The binder, an antibody Fv, covered a surface of the FAD assembly factor SdhE, from a Gammaproteobacteria bacterium, where several helices and a loop bring leucines and aromatic rings together with charged side chains. All structures and outcomes here were computed, and none was tested experimentally.

Target: MQISKIKWRCRKGLRELDILLTYFVETEYDNLSYKEKDLFLELIDFDSQELFNILLGKEICDQKFLNLIKVIKKVYKLKLNE

Starting design: VH: DVQLQESGPSLVKPSQTLSLTCSVTGDSIISGARSWIRKFPGNRLEYMGYVSAFGISLYNPSLKSRISITRDTSKNQYYLDLNSVTTEDTATYYCANLAKGYWGQGTLVTVSA VL: DIVLTQSPATLSVTPGNSVSLSCRASQSIKNKLHWYQQKSHESPRLLIKYASTLVSGIPSRFSGSGSGTDFTLSINSVETEDFGMYFCQQSVGSIDTFGGGTKLEIK

Folding the sequences together gives this model.
Amino acid sequence: MQISKIKWRCRKGLRELDILLTYFVETEYDNLSYKEKDLFLELIDFDSQELFNILLGKEICDQKFLNLIKVIKKVYKLKLNE
Amino acid sequence: DVQLQESGPSLVKPSQTLSLTCSVTGDSIISGARSWIRKFPGNRLEYMGYVSAFGISLYNPSLKSRISITRDTSKNQYYLDLNSVTTEDTATYYCANLAKGYWGQGTLVTVSA
Amino acid sequence: DIVLTQSPATLSVTPGNSVSLSCRASQSIKNKLHWYQQKSHESPRLLIKYASTLVSGIPSRFSGSGSGTDFTLSINSVETEDFGMYFCQQSVGSIDTFGGGTKLEIK
């Protein structure tokens, strides 16, 4: 239930963002601590374009997300290198 | 002490490819997006595009058939290639990290026969 | 494309007086509007980020206001080093745009 609902919320309507978030949820979300999971759920509720800009490094976000964003970027970079 | 420095030719002939390098010191180019901006005669600024923290590039639609922005993380450099230039591409070219407000000094490129 | 329209194109002022520069967006850009100063032969210098946040090291006589579509840069008691070009920039989308600029010159 929880993973499928979270994946549905990751459908932000931007193709590259949707691919990145869906991949992260499928591969890493369950490995997050409860605090990290809460931050992730807050992060995916951002405006789609703003979140896309943050994840691509075009925009700086609140410091509380910095470690989570590093993890998301690392996971996606590994996917790109497959 | 973050510094961005543009380098490349100051004169390019029409129909050729304009190629510029941005050398970055004091910061890793993979820490954020890296942009190219140009200023035309008459003080009009145009955002050309960027290479993302993932190495994915996004371009101004007005340029997308002619522009390429790439990077070399081992040299901490990123690059602009603009194909098929005309005299209308004469401008001062800047590399920048806009999120942090860091700009290079700019380099004037003149496109002339 | 999001068009930023700056007005006036040129603003003449006697040092010591205050001025306001306008930037209007063709659609809402929320607070994703930034102000730059550019003097001759220099790179743009970021003054105000996110409509109203003064950048560290910028004199407090500079301030920004507005949200949505209408934005203002204010300079209280203009000094001689303030003359030059002023640009607004939006960062709401993937591709930024800049305003056409306002030239601030001595009266």
């Amino acid at each position: 239930m929880q993973i499928s609902k979270i994946k549905w919320r990751c459908r932000k309507g931007l193709r590259e963002l949707d691919i990145l978030l869906t991949y992260f949820v499928e591969t890493e979300y369950d490995n997050l601590s409860y605090k990290e999971k809460d931050l992730f759920l807050e992060l995916i509720d951002f405006d789609s374009q703003e979140l896309f800009n943050i994840l691509l490094g075009k925009e700086i976000c609140d410091q509380k997300f910095l470690n989570l964003i590093k993890v998301i970027k690392k996971v996606y970079k590994l996917k790109l290198n497959e | 002490d973050v510094q961005l420095q543009e380098s490349g030719p100051s004169l390019v002939k029409p129909s050729q490819t304009l190629s510029l390098t941005c050398s970055v010191t004091g910061d890793s180019i993979i820490s954020g997006a890296r942009s190219w901006i140009r200023k035309f005669p008459g003080n009009r600024l145009e955002y050309m595009g960027y290479v993302s923290a993932f190495g994915i590039s996004l371009y101004n639609p007005s340029l997308k058939s002619r522009i390429s922005i790439t990077r070399d993380t081992s040299k901490n450099q990123y690059y602009l290639d603009l194909n098929s230039v005309t005299t209308e591409d004469t401008a001062t070219y800047y590399c920048a990290n806009l999120a942090k407000g860091y700009w290079g000094q700019g380099t004037l490129v003149t496109v002339s026969a | 494309d999001i068009v930023l329209t700056q007005s006036p194109a040129t603003l003449s002022v006697t040092p010591g007086n205050s001025v306001s520069l306008s930037c209007r967006a063709s659609q809402s850009i929320k607070n994703k509007l930034h102000w730059y100063q550019q003097k001759s032969h220099e790179s743009p210098r970021l003054l105000i980020k996110y409509a109203s946040t003064l950048v560290s090291g910028i004199p407090s006589r500079f301030s920004g206001s507005g949200s949505g579509t209408d934005f203002t840069l204010s300079i209280n008691s203009v000094e001689t080093e303030d003359f030059g070009m002023y640009f607004c920039q939006q960062s709401v989308g993937s591709i930024d745009t800049f305003g056409g600029g306002t030239k601030l010159e001595i009266k």

Numbering runs sequentially along each chain. Binder residues are marked heavy or light, and unmarked residues belong to the target. At the start, heavy CDR-H2 lay against L56, K73 and Y76, while the light chain met D47, Q49, E50, N53, K58 and E59. Each mutant was made from and compared with the template, the best design up to that point.

## Mutant 1

Heavy S52I/F54Y with light K30R was predicted to bind far more weakly. Heavy S52 had touched L56, heavy F54 had rested against L20, L56, K73 and Y76, and light K30 had paired with D47. The mutant could not be placed reliably, so no particular contact could be blamed.

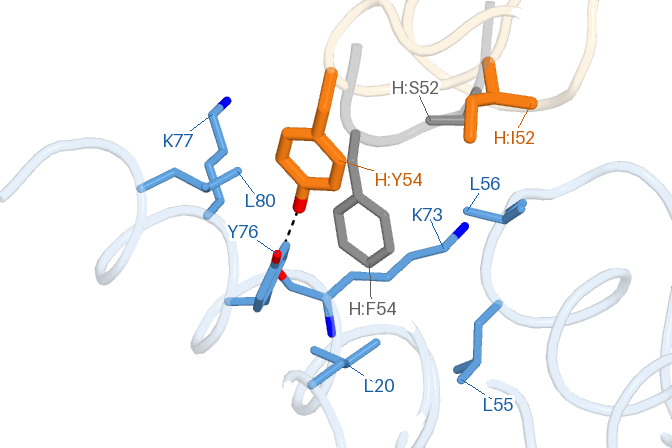
Heavy S52I/F54Y near L56, K73 and Y76, with old side chains gray, new ones orange and target residues blue. Throughout, dashed lines are the polar contacts of just the one model drawn; the discussion ignores those that don't recur across predictions.

## Mutant 2

Heavy G32E was predicted to boost binding and became the template. Both the glycine and the glutamate only grazed G57, so the contacts did not explain the gain.

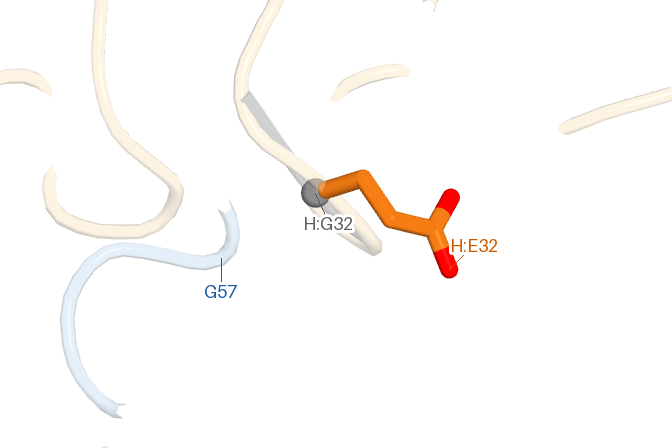
Heavy G32E beside G57.

## Mutant 3

Heavy S52R/F54V with light V92I was predicted to be highly damaging, and its pose was uncertain. Arginine put bulk and charge where a small serine had met L56, and valine removed the ring beside Y76, but neither was isolated as the cause. Light V92 had only skimmed Q49 and N53.

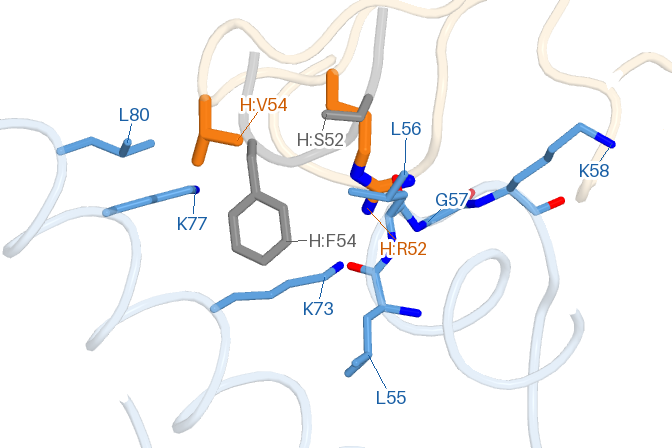
Heavy S52R/F54V, laid onto the template's pose, near L56, K73 and K77.

## Mutant 4

Heavy A53D/F54L was predicted to bind more tightly and was carried forward. The aspartate kept the backbone hydrogen bond to L56 and added a salt bridge to K73. The leucine gave up L20 and L56 and lay along K73, Y76 and K77. The pair plausibly suited lysines, which offer charged tips on nonpolar stems.

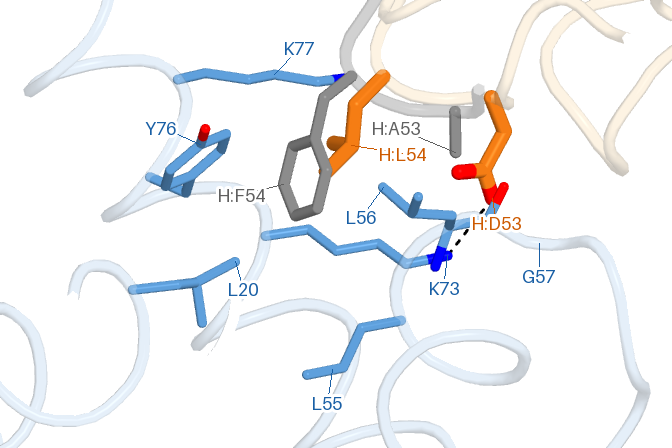
Heavy A53D/F54L near L56, K73, Y76 and K77.

## Mutant 5

Light Y50H/G93R/S94K was predicted to diminish binding sharply. The histidine hydrogen-bonded to E59, and the lysine exchanged a bond to Q49 for a salt bridge with E16 and contact with L14 and F52. However, light positions 92 and 93 both lost backbone bonds to N53. The loop may have shifted to fit the longer side chains.

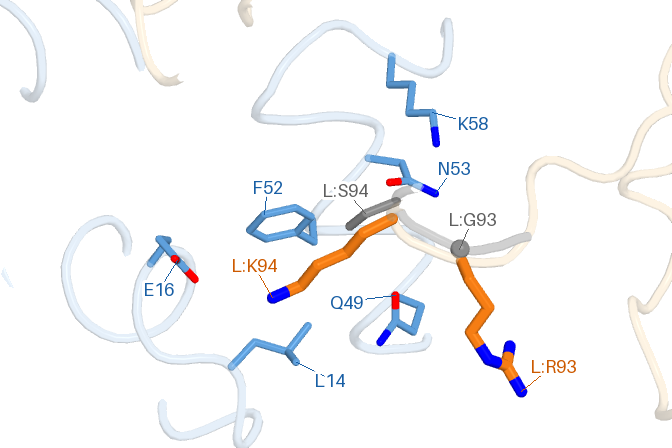
Light G93R/S94K near E16, Q49, F52 and N53.

## Mutant 6

Heavy S52I/L54I with light G93N was predicted to bind much more weakly. Heavy I52 still touched L56, but heavy I54 missed Y76, heavy D53 lost its backbone bond to L56, and light N93 lost the bond to N53. Any of these losses could have contributed.

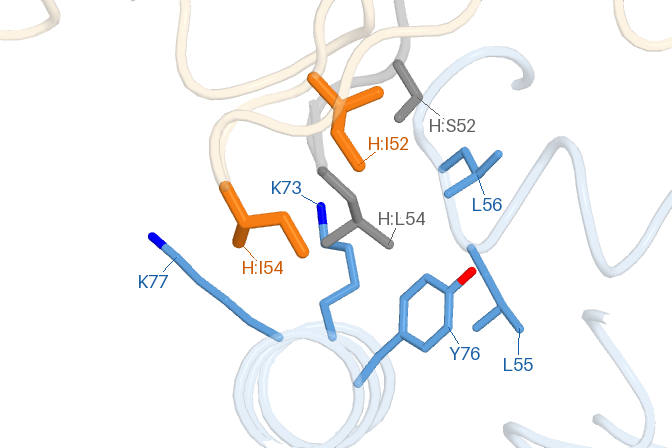
Heavy S52I/L54I near L56, K73 and Y76.

## Mutant 7

Heavy D53G was predicted to be damaging. Glycine preserved the backbone bond to L56 but lost the packing and salt bridge with K73, suggesting that the acidic side chain itself mattered.

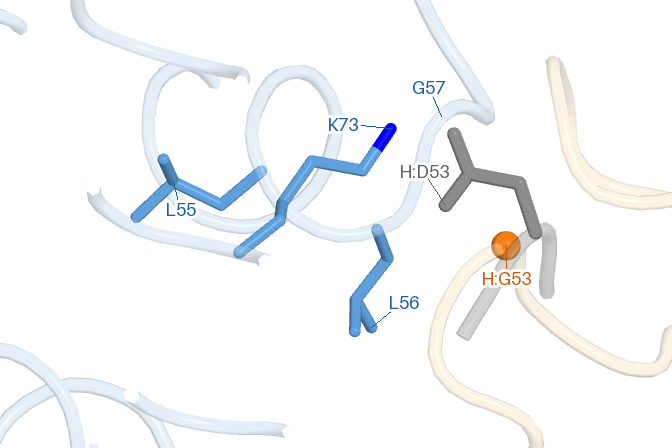
Heavy D53G near L56 and K73.

## Mutant 8

Light S94N was predicted to be tolerated, with no clear change, and the template stood. Asparagine, also small and polar, hydrogen-bonded to Q49 as serine had.

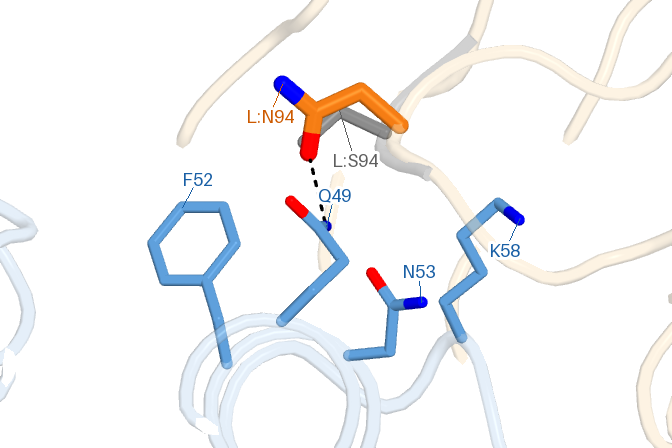
Light S94N near Q49 and N53.

## Mutant 9

Heavy R34N/L58G with light V92N was predicted to be advantageous and became the template. Heavy position 34 made no lasting contact before or after, heavy G58 gave up F52, and light N92 lost a backbone bond to N53. The benefit seemed indirect: heavy D53 traded its bond to L56 for a salt bridge with K77, heavy I56 reached F52, and the backbone of heavy S31 bonded to K73. No single mutation could be credited.

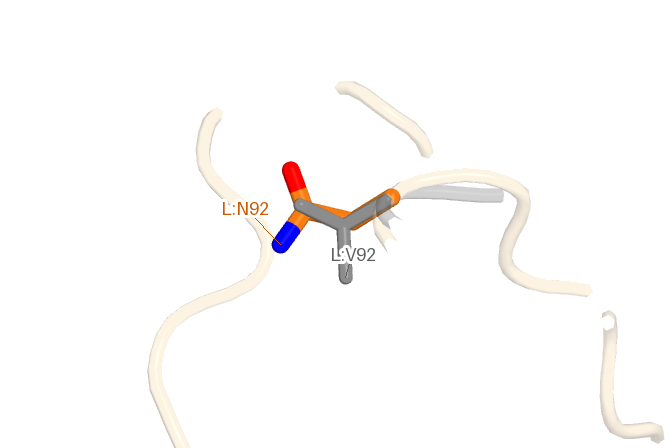
Light V92N, with no target residue close enough to be drawn.

## Mutant 10

For heavy D53I, the prediction was far weaker binding. Isoleucine touched L55, L56, G57 and K73 and restored the backbone bond to L56, but forfeited the salt bridges to K73 and K77. Nonpolar contact apparently could not replace charge pairing here.

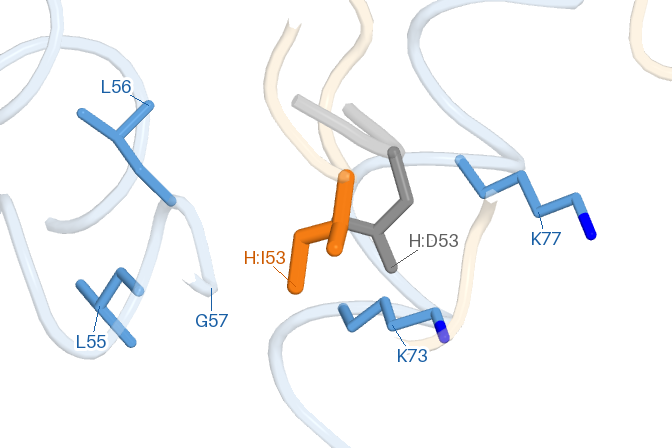
Heavy D53I near L55, L56, K73 and K77.

## Mutant 11

Light S94N, tried on the newer template, again left predicted binding about the same and was not kept. Here both residues bonded to K58 through backbone, which may explain why the side chain mattered little.

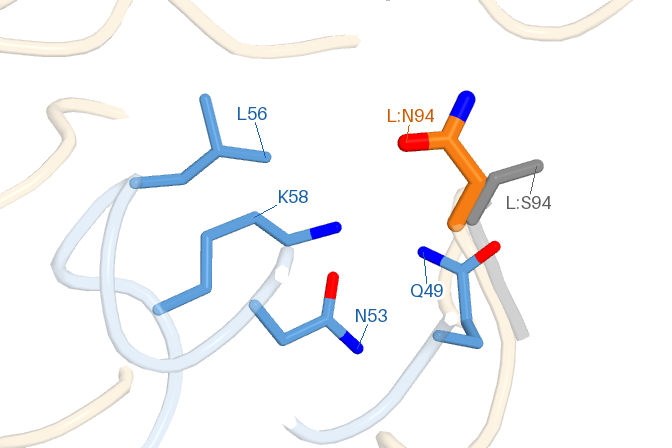
Light S94N near N53 and K58.

## Mutant 12

Heavy D53G/L54F with light Y50K was predicted to diminish binding greatly. Phenylalanine added contact with L20, L55, L56 and L80, and the lysine paired with E59 in place of the tyrosine's hydrogen bonds to E59 and I60. Heavy G53, however, lost the bridges to K73 and K77, a likely contributor given mutant 7.

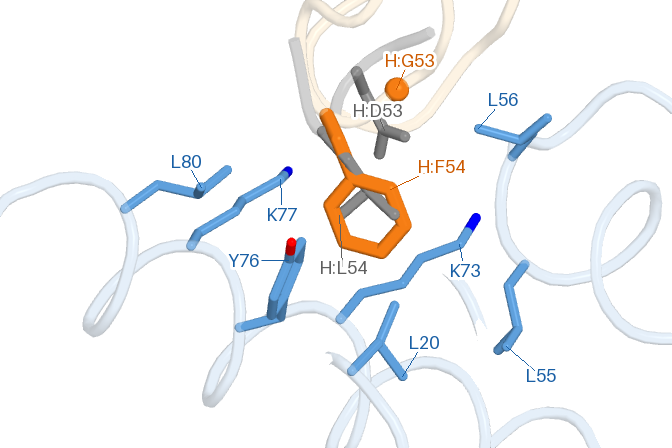
Heavy D53G/L54F near L20, K73, Y76 and K77.

## Mutant 13

Heavy L54Y alone was predicted to be severely damaging. Tyrosine kept the leucine's contacts with K73, Y76 and K77 and added a hydrogen bond to the L55 backbone. Yet heavy I56 left F52 and light Y50 lost its bond to I60, so accommodating the ring and its hydroxyl may have displaced the binder.

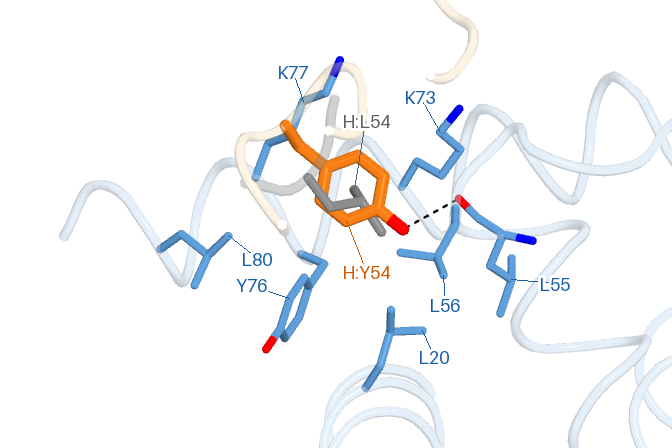
Heavy L54Y near L55, K73, Y76 and K77.

## Mutant 14

Heavy S31A/S52N with light G93S was predicted to bind more weakly. Heavy A31 kept the backbone bond to K73, and heavy N52 added a bond to the L56 backbone. Against this, light S93 lost the bond to N53 and heavy I56 slipped off F52, losses that may have outweighed the gains.

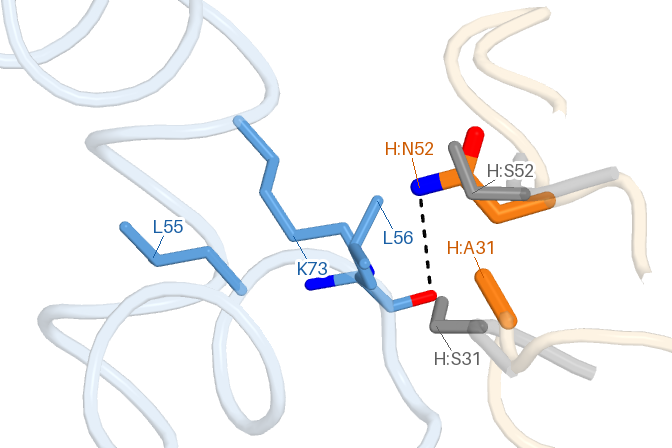
Heavy S31A/S52N near L56 and K73.

## Mutant 15

Heavy D53G with light G93L/S94M was predicted to bind far more weakly. The leucine touched Q49 and the methionine reached F52 and L56, but the bond from light position 93 to N53 disappeared. So did the heavy D53 salt bridges and the packing of heavy L54 against Y76 and K77. The new nonpolar contacts evidently did not compensate.

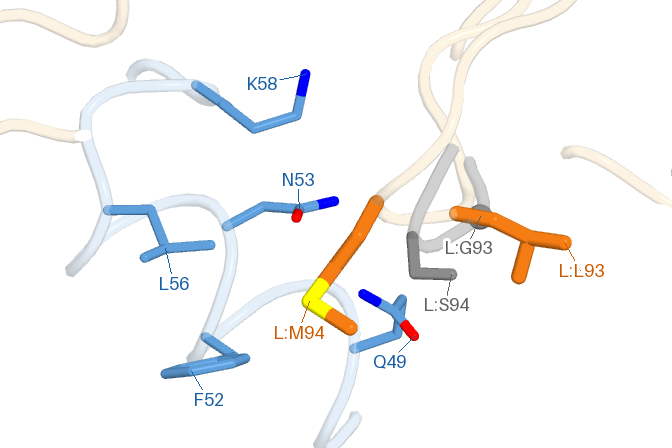
Light G93L/S94M near Q49, F52, N53 and L56.

## Mutant 16

Heavy A33I/S57T with light S94N was predicted to boost binding and was adopted as the template. Heavy I33 stayed against K58 but lost a backbone bond to G57, heavy position 57 remained out of steady contact, and light N94 kept the backbone bond to K58. Heavy E32 now formed a salt bridge with K73, which lost its bond to heavy S31. Since light S94N had been neutral alone, the heavy mutations were the likelier source of the gain.

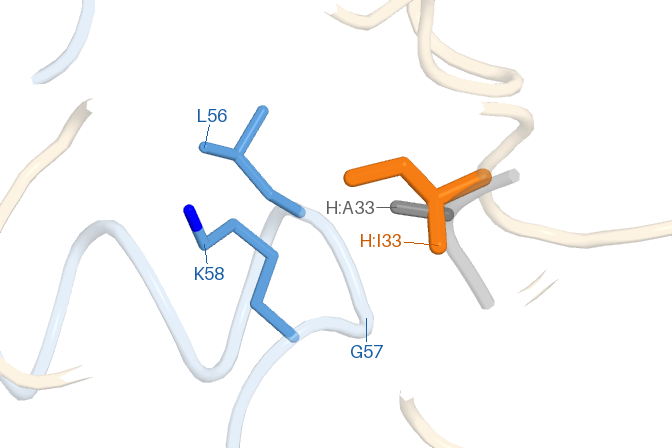
Heavy A33I near G57 and K58.

## Mutant 17

Heavy E32G/L54F was predicted to diminish binding. Phenylalanine added L20, L55 and L56 to its contacts, but glycine gave up G57 and the bridge to K73, and heavy D53 lost its bridge to K77. The reduced charge pairing offered a plausible explanation, although the mutations were not separated.

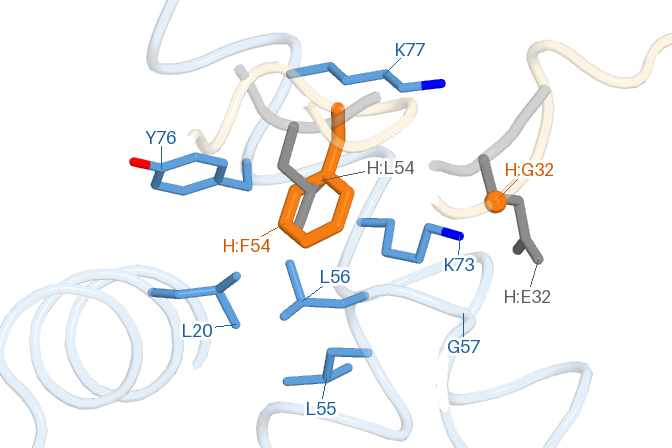
Heavy E32G/L54F near L20, G57, K73 and K77.

## Mutant 18

Heavy I29L/E32D/L54F was predicted to be damaging. Heavy position 29 had no steady contact either way. The aspartate, shorter than glutamate, no longer bridged to K73, while phenylalanine reached L20 and heavy S52 left L56. Reach may therefore have mattered as well as charge, though the ring could share the blame.

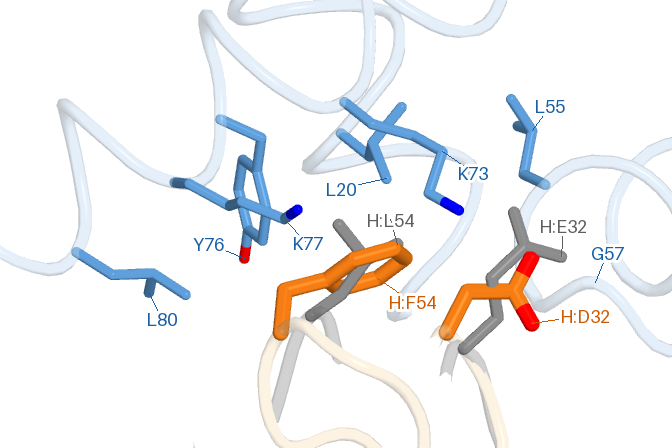
Heavy E32D/L54F near L20, G57 and K73.

## What the predictions favored

Mutant 16 was the best design overall, predicted to bind far more tightly than the start, with a confidently modelled interface. It carried heavy G32E/A33I/R34N/A53D/F54L/S57T/L58G and light V92N/S94N.

Final design: VH: DVQLQESGPSLVKPSQTLSLTCSVTGDSIISEINSWIRKFPGNRLEYMGYVSDLGITGYNPSLKSRISITRDTSKNQYYLDLNSVTTEDTATYYCANLAKGYWGQGTLVTVSA VL: DIVLTQSPATLSVTPGNSVSLSCRASQSIKNKLHWYQQKSHESPRLLIKYASTLVSGIPSRFSGSGSGTDFTLSINSVETEDFGMYFCQQSNGNIDTFGGGTKLEIK

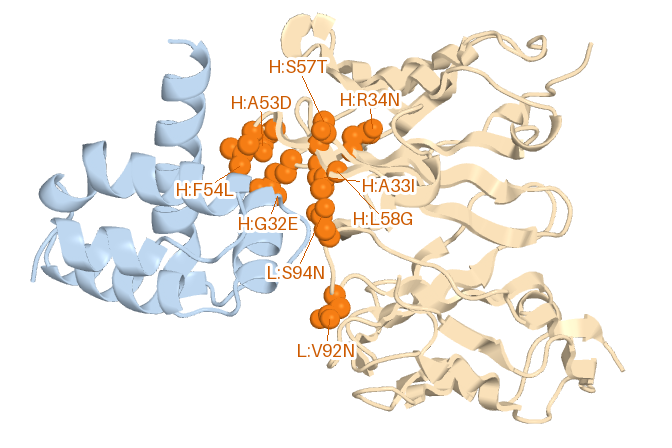
The final complex, with the target pale blue, the binder pale orange and side chains changed from the start as orange spheres.

The predictions favored acids facing K73 and K77. Aspartate at heavy 53 had the clearest support, since glycine and isoleucine each did worse alone. Glutamate at heavy 32 was also favored, although its benefit appeared before its salt bridge did. Leucine at heavy 54 suited the patch formed by Y76 and the lysine stems. Tyrosine there was damaging in the models, and every mutant restoring phenylalanine did worse, though always alongside the loss or shortening of an acid.

Elsewhere, the best design placed heavy Y50, S52 and I56 against L56, with heavy I56 also covering F52, and set heavy I33 and A99 against K58. Light D96 paired with K58, light K32 with E50 and E59, and light Y50 hydrogen-bonded to E59 and I60. Serine or asparagine served equally at light 94.

The predictions argued for keeping heavy S52 and light G93 small, with the caveat that their replacements were only tried in combination. Above all, they discouraged adding bulk or nonpolar contact at the expense of the salt bridges to K73 and K77.